# A nanobody against hydroxymethylglutaryl-CoA reductase

The target is hydroxymethylglutaryl-CoA reductase from an Anaerolineae bacterium, possibly a single domain of it.

Target sequence: MAVPSFLLKKLYIKGSLKNTAQGFELALKNNLAPGSLIGLGPLKIDETEYPPSAVTMVTPQGEFKGDQVSSKSPLTFAMNTEVKIRVQGEPISEGTHHIVFSVLTREVGRIEFDLTDNLTP

Starting nanobody, numbered sequentially along the chain: QVQLQESGGGTVQPGGSLKLSCSAAPESLGDSWLMGWFRQAPGQEREFVAGIKWANGDTYYADSVKGRFTISRDNAMNAVYLQMNSVKAEDTAVYYCAAVSVWALLSRSDSGYYWGQGTQVTVSS

Co-folded model of the target and the binder:
């Protein structure tokens, strides 16, 4: 079953994919629904996986490493909040990339979703 | 658990109208839940038709039905309705009521969905 297009527009900031000094980053804005993150799986860009320990989630309440998120230390994703996903690694090339998120949620267990964005200079 | 009961399917002429109903127990639906309708024609994947976000009443429609179908709810009766107007041959399908977390809709897994048994809508001249 295909993902309805309105869902990704309510969650991902298209065009936010960019390189940083320590790797790359992208951004989510939650206009979809409240969520409770109790685990982070690997982030995948094309064929490359990044472990949760390489991921930092930058929220209005602070910065959290992906491997610090657990059922005992959950991360709330409130409505109208922006979370920057900062990934430590090599810079990624210009052009179109396929990005896959794997997260464990309190509400519905593990979910995996994907999107495409274009990295421009 | 959410129990879903559909009604209102049947045969309708092109250009005609039909109203589908679905009842549920809203105390079991959380803030991230959407109630709505999916449909499946023979040989096709099940596709989203329309949904209403239970917490705030926001509505969503597939492009193929915008302007022709209207989703609504009745909080007192714990019911969701799909008013189908100006129906076309391509609207022929089994229509499934669903309760689904918006997070499950993002996922490629089947968890986080509750389905009705389906009701047949046939558009025939």
């Amino acid at each position: 079953m295909a993902v309805p297009s309105f869902l990704l527009k309510k969650l991902y900031i298209k065009g936010s994919l960019k390189n940083t000094a320590q790797g790359f980053e992208l951004a989510l804005k939650n206009n979809l629904a409240p969520g409770s993150l109790i685990g982070l799986g690997p982030l995948k860009i094309d064929e490359t996986e990044y472990p949760p320990s390489a991921v930092t989630m930058v929220t209005p309440q602070g910065e959290f490493k992906g491997d610090q998120v657990s059922s005992k230390s959950p991360l709330t994703f409130a409505m109208n909040t922006e979370v920057k996903i900062r990934v430590q690694g090599e810079p990624i090339s210009e052009g179109t990339h396929h990005i896959v998120f794997s997260v464990l949620t309190r509400e519905v267990g593990r979910i995996e979703f994907d999107l495409t964005d274009n990295l421009t200079p | 658990q959410v129990q879903l009961q559909e009604s209102g399917g049947g045969t309708v002429q092109p250009g005609g109208s039909l109203k589908l109903s679905c009842s549920a127990a809203p105390e079991s639906l959380g803030d991230s839940w959407l109630m709505g309708w999916f449909r499946q024609a023979p040989g096709q994947e099940r596709e989203f038709v329309a949904g209403i976000k239970w917490a705030n009443g926001d509505t969503y429609y597939a492009d193929s039905v915008k302007g022709r179908f209207t989703i609504s709810r009745d909080n007192a009766m714990n019911a969701v309705y799909l008013q189908m107007n100006s129906v076309k041959a391509e609207d022929t399908a089994v229509y499934y009521c669903a309760a689904v977390s918006v997070w499950a809709l993002l996922s490629r897994s089947d968890s986080g969905y509750y389905w009705g048994q389906g009701t047949q809508v046939t558009v025939s001249s």

All structures and binding outcomes here come from computation, and none has been measured.

## K to L at position 53

This CDR2 swap is expected to leave binding about the same. K53 hydrogen-bonds to the backbone of target L32, whereas leucine makes a nonpolar contact with that residue. Binder D58 also gains a salt bridge to target K10. The changes may offset one another, and the starting design remains the running best.

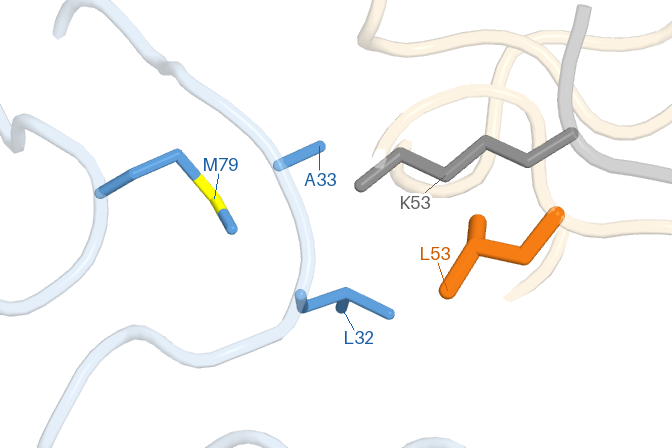
K to L at position 53 near target L32, A33 and M79, with the old side chain gray, the new one orange and target residues blue. Here and below, any dashes link polar atoms that lie close in one sampled model; the discussion ignores those that don't recur across predictions.

## S to N at position 32

Asparagine at this CDR1 position is predicted to make little difference. Serine grazes target A33, P34 and E107, while the larger amide settles against A33. Small gains elsewhere, including binder W103 meeting target V108, bring no clear advantage, so serine stays.

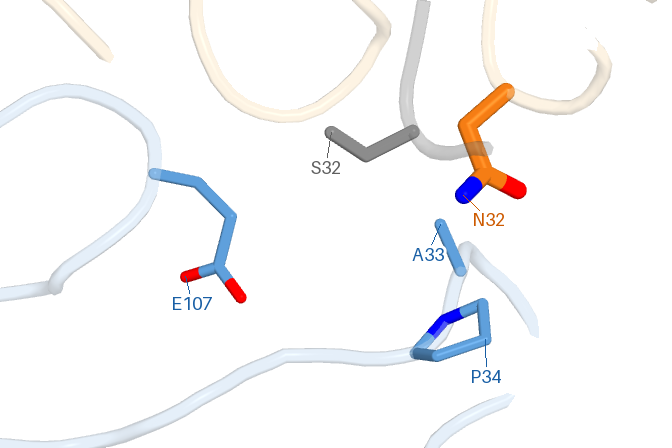
S to N at position 32, beside target A33, P34 and E107.

## S to G at position 32, V to A at 102, L to M at 106

Together these swaps are expected to hurt badly. In the running best, CDR3 residue V102 rests on target L32, and L106 on target L7 and F113. The variant has no reliable docked structure, so its contacts are unknown. Shrinking or reshaping hydrophobic side chains could loosen the fit, and glycine could loosen CDR1, but the effects cannot be separated. All are dropped.

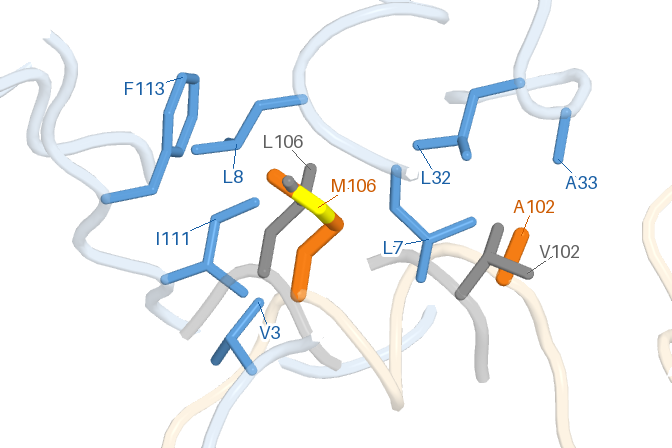
L to M at position 106 and V to A at 102, among target L7, L32, I111 and F113.

## V to I at position 102

The predicted effect is neutral. Isoleucine is branched like valine and lies against the same target L32, so the site appears to have room for another carbon. Binder E45 and R108 gain hydrogen bonds to the backbone of target M1 without a net benefit. Valine is retained.

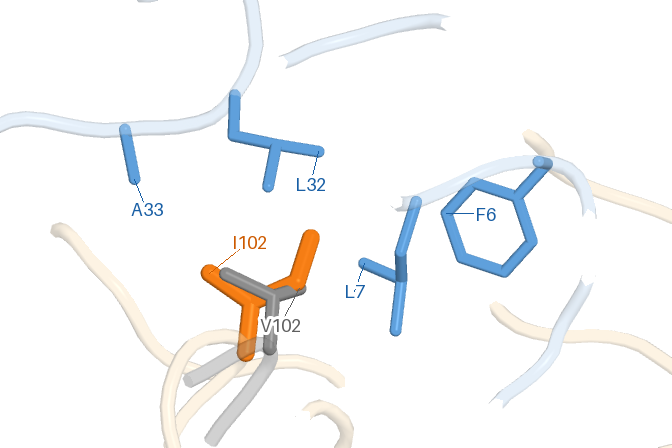
V to I at position 102, near target F6, L7, L32 and A33.

## S to T at position 111

This CDR3 swap is expected neither to help nor to hurt. Neither side chain holds a steady contact with the target, which probably explains the tolerance. Binder A104 newly meets target V108, and E45 and R46 meet target M1, but the running best stands.

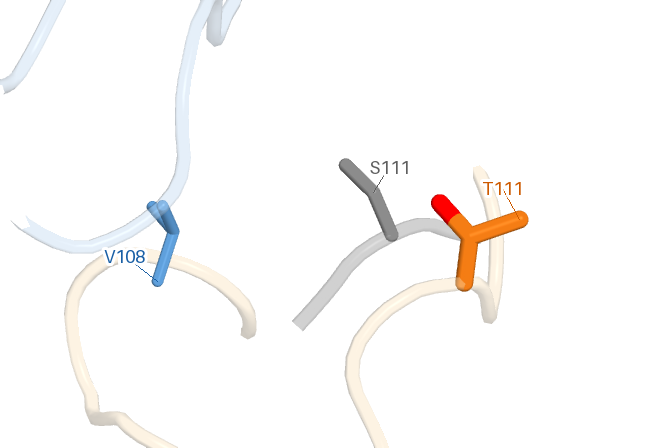
S to T at position 111, with target V108.

## Y to M at position 60

Predicted binding holds level with methionine in this CDR2 position. Both side chains lie against target F6, suggesting that a flexible nonpolar chain can stand in for the aromatic ring. The swap is not kept.

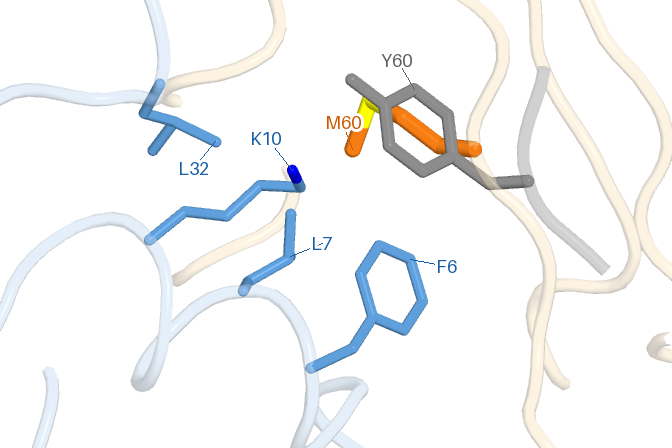
Y to M at position 60, near target F6, L7 and K10.

## G to F at position 112

Adding a ring here in CDR3 is expected to change little. Glycine has no steady partner, while phenylalanine reaches target V108. Binder Y60 also meets target K10, but the salt bridge from binder R108 to target D114 disappears. Gains and losses may cancel, and glycine stays.

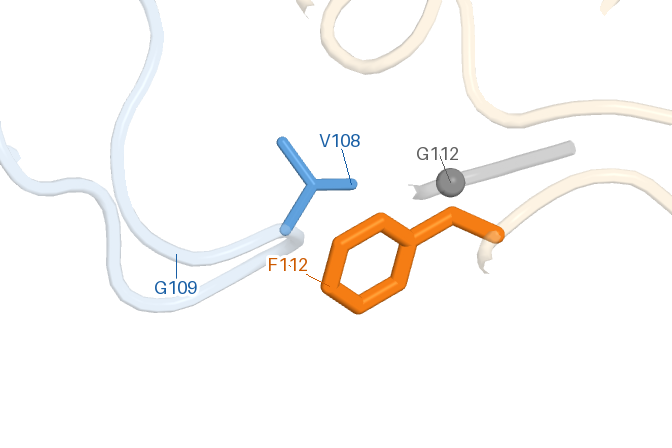
G to F at position 112, beside target V108 and G109.

## S to L at position 32

Leucine is expected to hurt. Serine's light contact with target A33, P34 and E107 gives way to a complex that cannot be modelled with confidence. Since the similarly sized asparagine is tolerated, a loss of polarity is a more plausible cause than bulk alone. The swap is rejected.

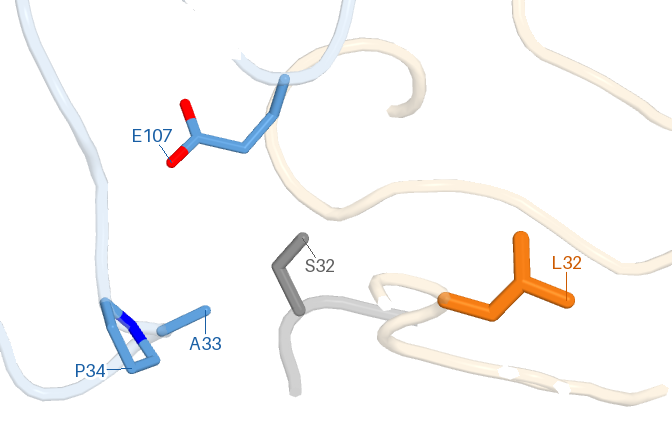
S to L at position 32, overlaid on the earlier design's pose near target A33, P34 and E107.

## S to N at position 32, L to D at 105, S to I at 111

This combination is expected to hurt severely. No dependable binding pose emerges. N32 is tolerated alone, and S111 has no steady contact to lose. Suspicion therefore falls on D105, which puts a charge where leucine covers the hydrophobic target L7, though no design isolates it. The starting design is still the running best.

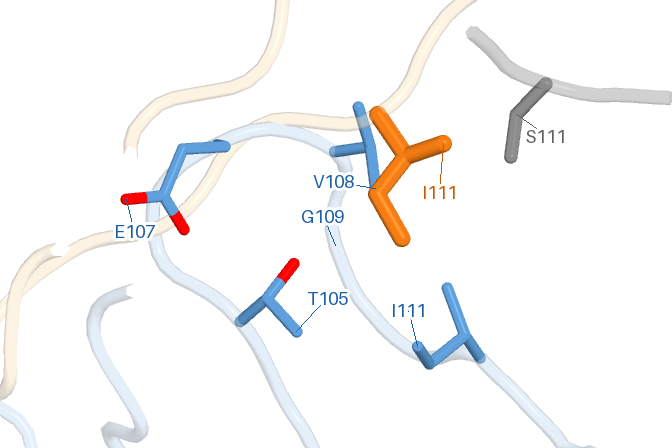
S to I at position 111, overlaid on the earlier design's pose near target E107, V108 and I111.

## S to H at position 101

Histidine at this CDR3 position is expected to help. Serine only brushes target V108, while the imidazole ring lies against both V108 and E107. A polar ring plausibly suits a spot where a nonpolar side chain adjoins an acidic one.

Nearby, binder W103 gains contact with target V108 and a hydrogen bond to the backbone of target A33. Binder R46 also reaches target M1. This design becomes the running best, and H101 is carried forward.

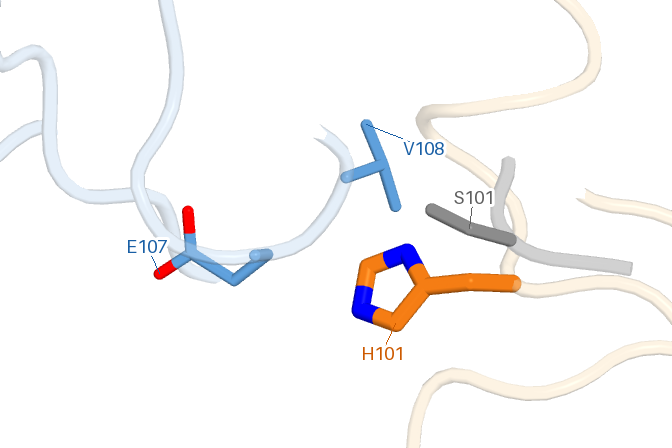
S to H at position 101, beside target E107 and V108.

## S to N at position 32, alongside H101

In the new background, asparagine is predicted to leave binding much as it is. It again turns a glancing contact with target A33 and P34 into a firmer one with A33. That contact seems to be worth little, and serine remains.

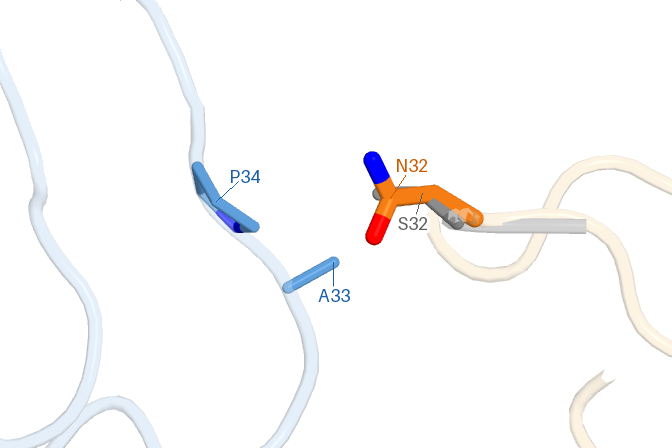
S to N at position 32, next to target A33 and P34.

## Y to L at position 60, L to Y at 106, S to W at 107

These swaps are expected to hurt greatly. Binder L60 keeps target F6 and adds P4 and L7, but gives up K10. Y106 keeps target I111 and F113 while trading the helix residues L7 and L11 for L8 and L32. W107 replaces serine's faint contact with target E112, lying on V108 and I111 and hydrogen-bonding to the backbone of R110.

Elsewhere, binder F48 loses target F6, W103 loses its packing against target P34, and R108 loses its backbone bond to target M1. The larger rings may push CDR3 out of register, although no single swap can be blamed. None is kept.

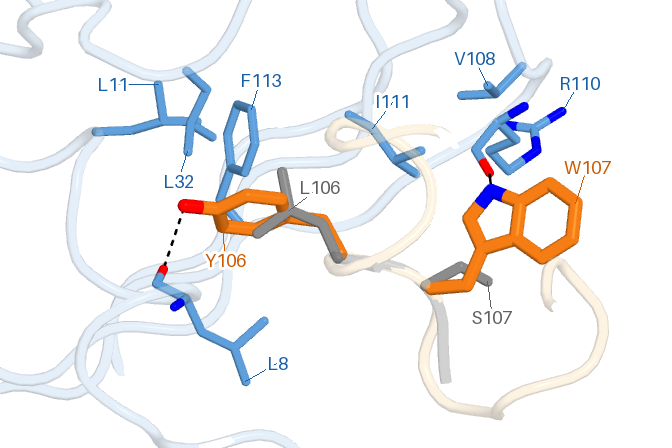
L to Y at position 106 and S to W at 107, among target L8, L32, V108, R110, I111 and F113.

## A to M at position 104, L to Y at 105, Y to V at 113

This set of CDR3 swaps is expected to hurt. M104 touches target V108 as alanine does, and Y105 extends from target L7 to M1 and P4. V113, however, lacks tyrosine's contact with target M1.

Despite some gains, including binder D31 against target P34, binder R46 loses target M1, H101 loses target E107, and W103 loses its bond to target A33. These contacts all arrived with H101, so their loss may matter, but the responsible swap is unknown. The running best is unchanged.

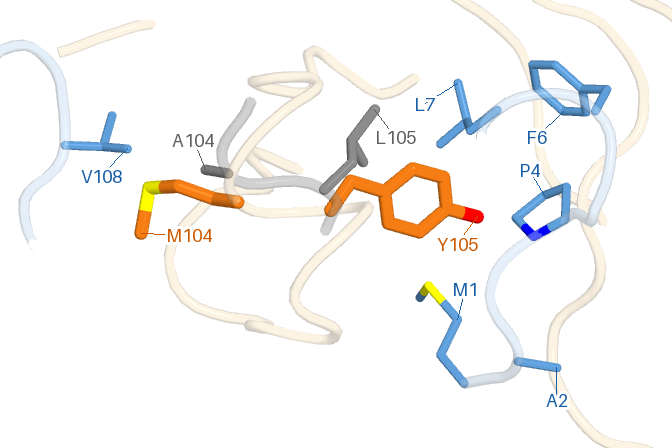
L to Y at position 105 and A to M at 104, near target M1, P4, L7 and V108.

## S to R at position 28

No real change in binding is predicted for this CDR1 swap. Neither serine nor arginine engages the target steadily, so the added charge apparently finds no partner. Serine stays.

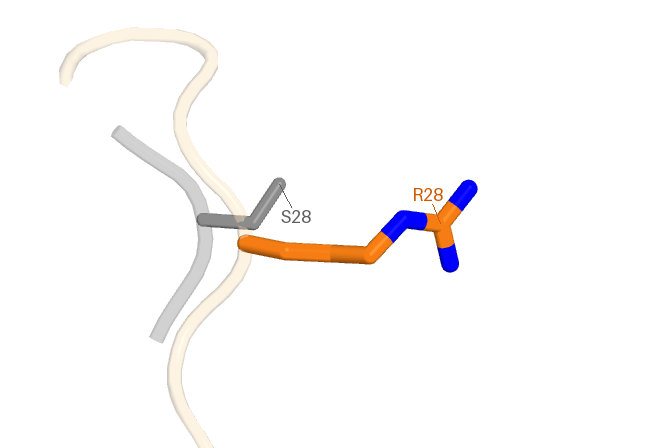
S to R at position 28, with no target residue close enough to be drawn.

## L to I at position 105

Even this conservative swap is expected to hurt. Both isomers contact target L7, but binder W103 loses its packing against target P34 and V108, and R46 lets go of target M1. Binder L106 gains target L32. Branching closer to the backbone may shift the loop and unsettle the tryptophan. Leucine is retained.

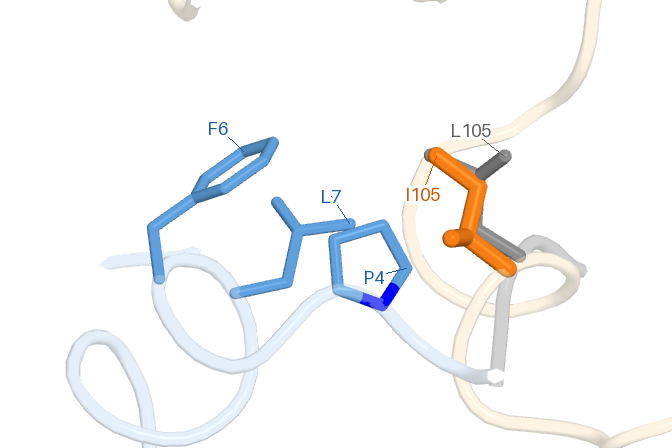
L to I at position 105, near target P4, F6 and L7.

## A to G at position 55, D to E at 58, V to I at 102

Together these swaps are expected to help. In CDR2, position 55 has no steady target contact before or after, while E58 forms a salt bridge to target K10 that D58 lacks in the running best. I102 keeps valine's contact with target L32, and binder W103 stops packing against target P34.

Glutamate's longer reach is a plausible source of the gain, since I102 alone is neutral in the starting design. Still, no design isolates E58, and G55 could alter the loop's shape. All three are carried forward.

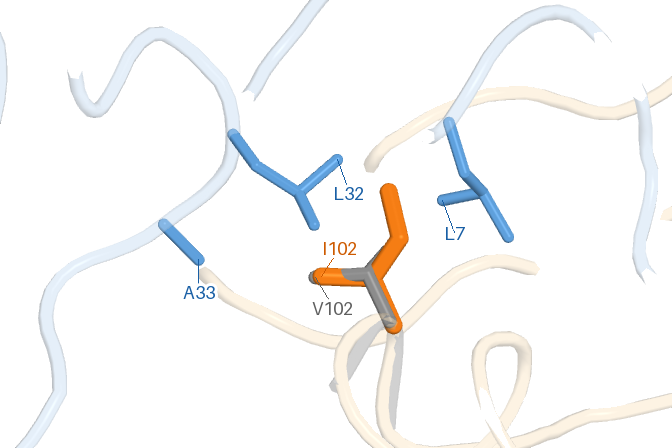
V to I at position 102, near target L7, L32 and A33.

## What the predictions favor

The overall best design carries G55, E58, H101 and I102. It is predicted to bind far better than the start, with moderate confidence in the modelled interface.

Final sequence: QVQLQESGGGTVQPGGSLKLSCSAAPESLGDSWLMGWFRQAPGQEREFVAGIKWGNGETYYADSVKGRFTISRDNAMNAVYLQMNSVKAEDTAVYYCAAVHIWALLSRSDSGYYWGQGTQVTVSS

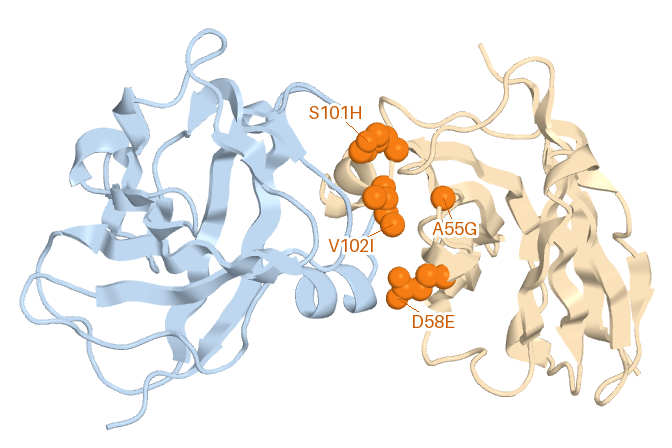
The final complex, with the target pale blue, the binder pale orange and side chains that differ from the start as orange spheres.

The predictions favor a closely fitted, mostly hydrophobic CDR3. Binder W103, never swapped here, sits among target L11, L32, F77 and V108 and hydrogen-bonds to the backbone of A33 and P34. Leucines at binder positions 105 and 106 cover the target helix around L7, with L106 also reaching target I111 and F113. Valine or isoleucine at binder position 102 suits target L32, and histidine at 101 suits target E107 and V108.

Around this core, binder F38, R46, Y113 and W115 surround target M1, while binder F48 and Y60 meet target F6, with methionine tolerated at 60. Salt bridges join binder E58 to target K10 and binder R108 to target D114, though the evidence for each is indirect.

The predictions disfavor leucine at binder position 32 and isoleucine at 105. Less certainly, because these swaps come only in groups, they argue against shrinking 102 or 113, placing a charge at 105, or crowding 104 to 107 with larger side chains. Added contacts appear to count for little when they disturb the fit of the loop around W103.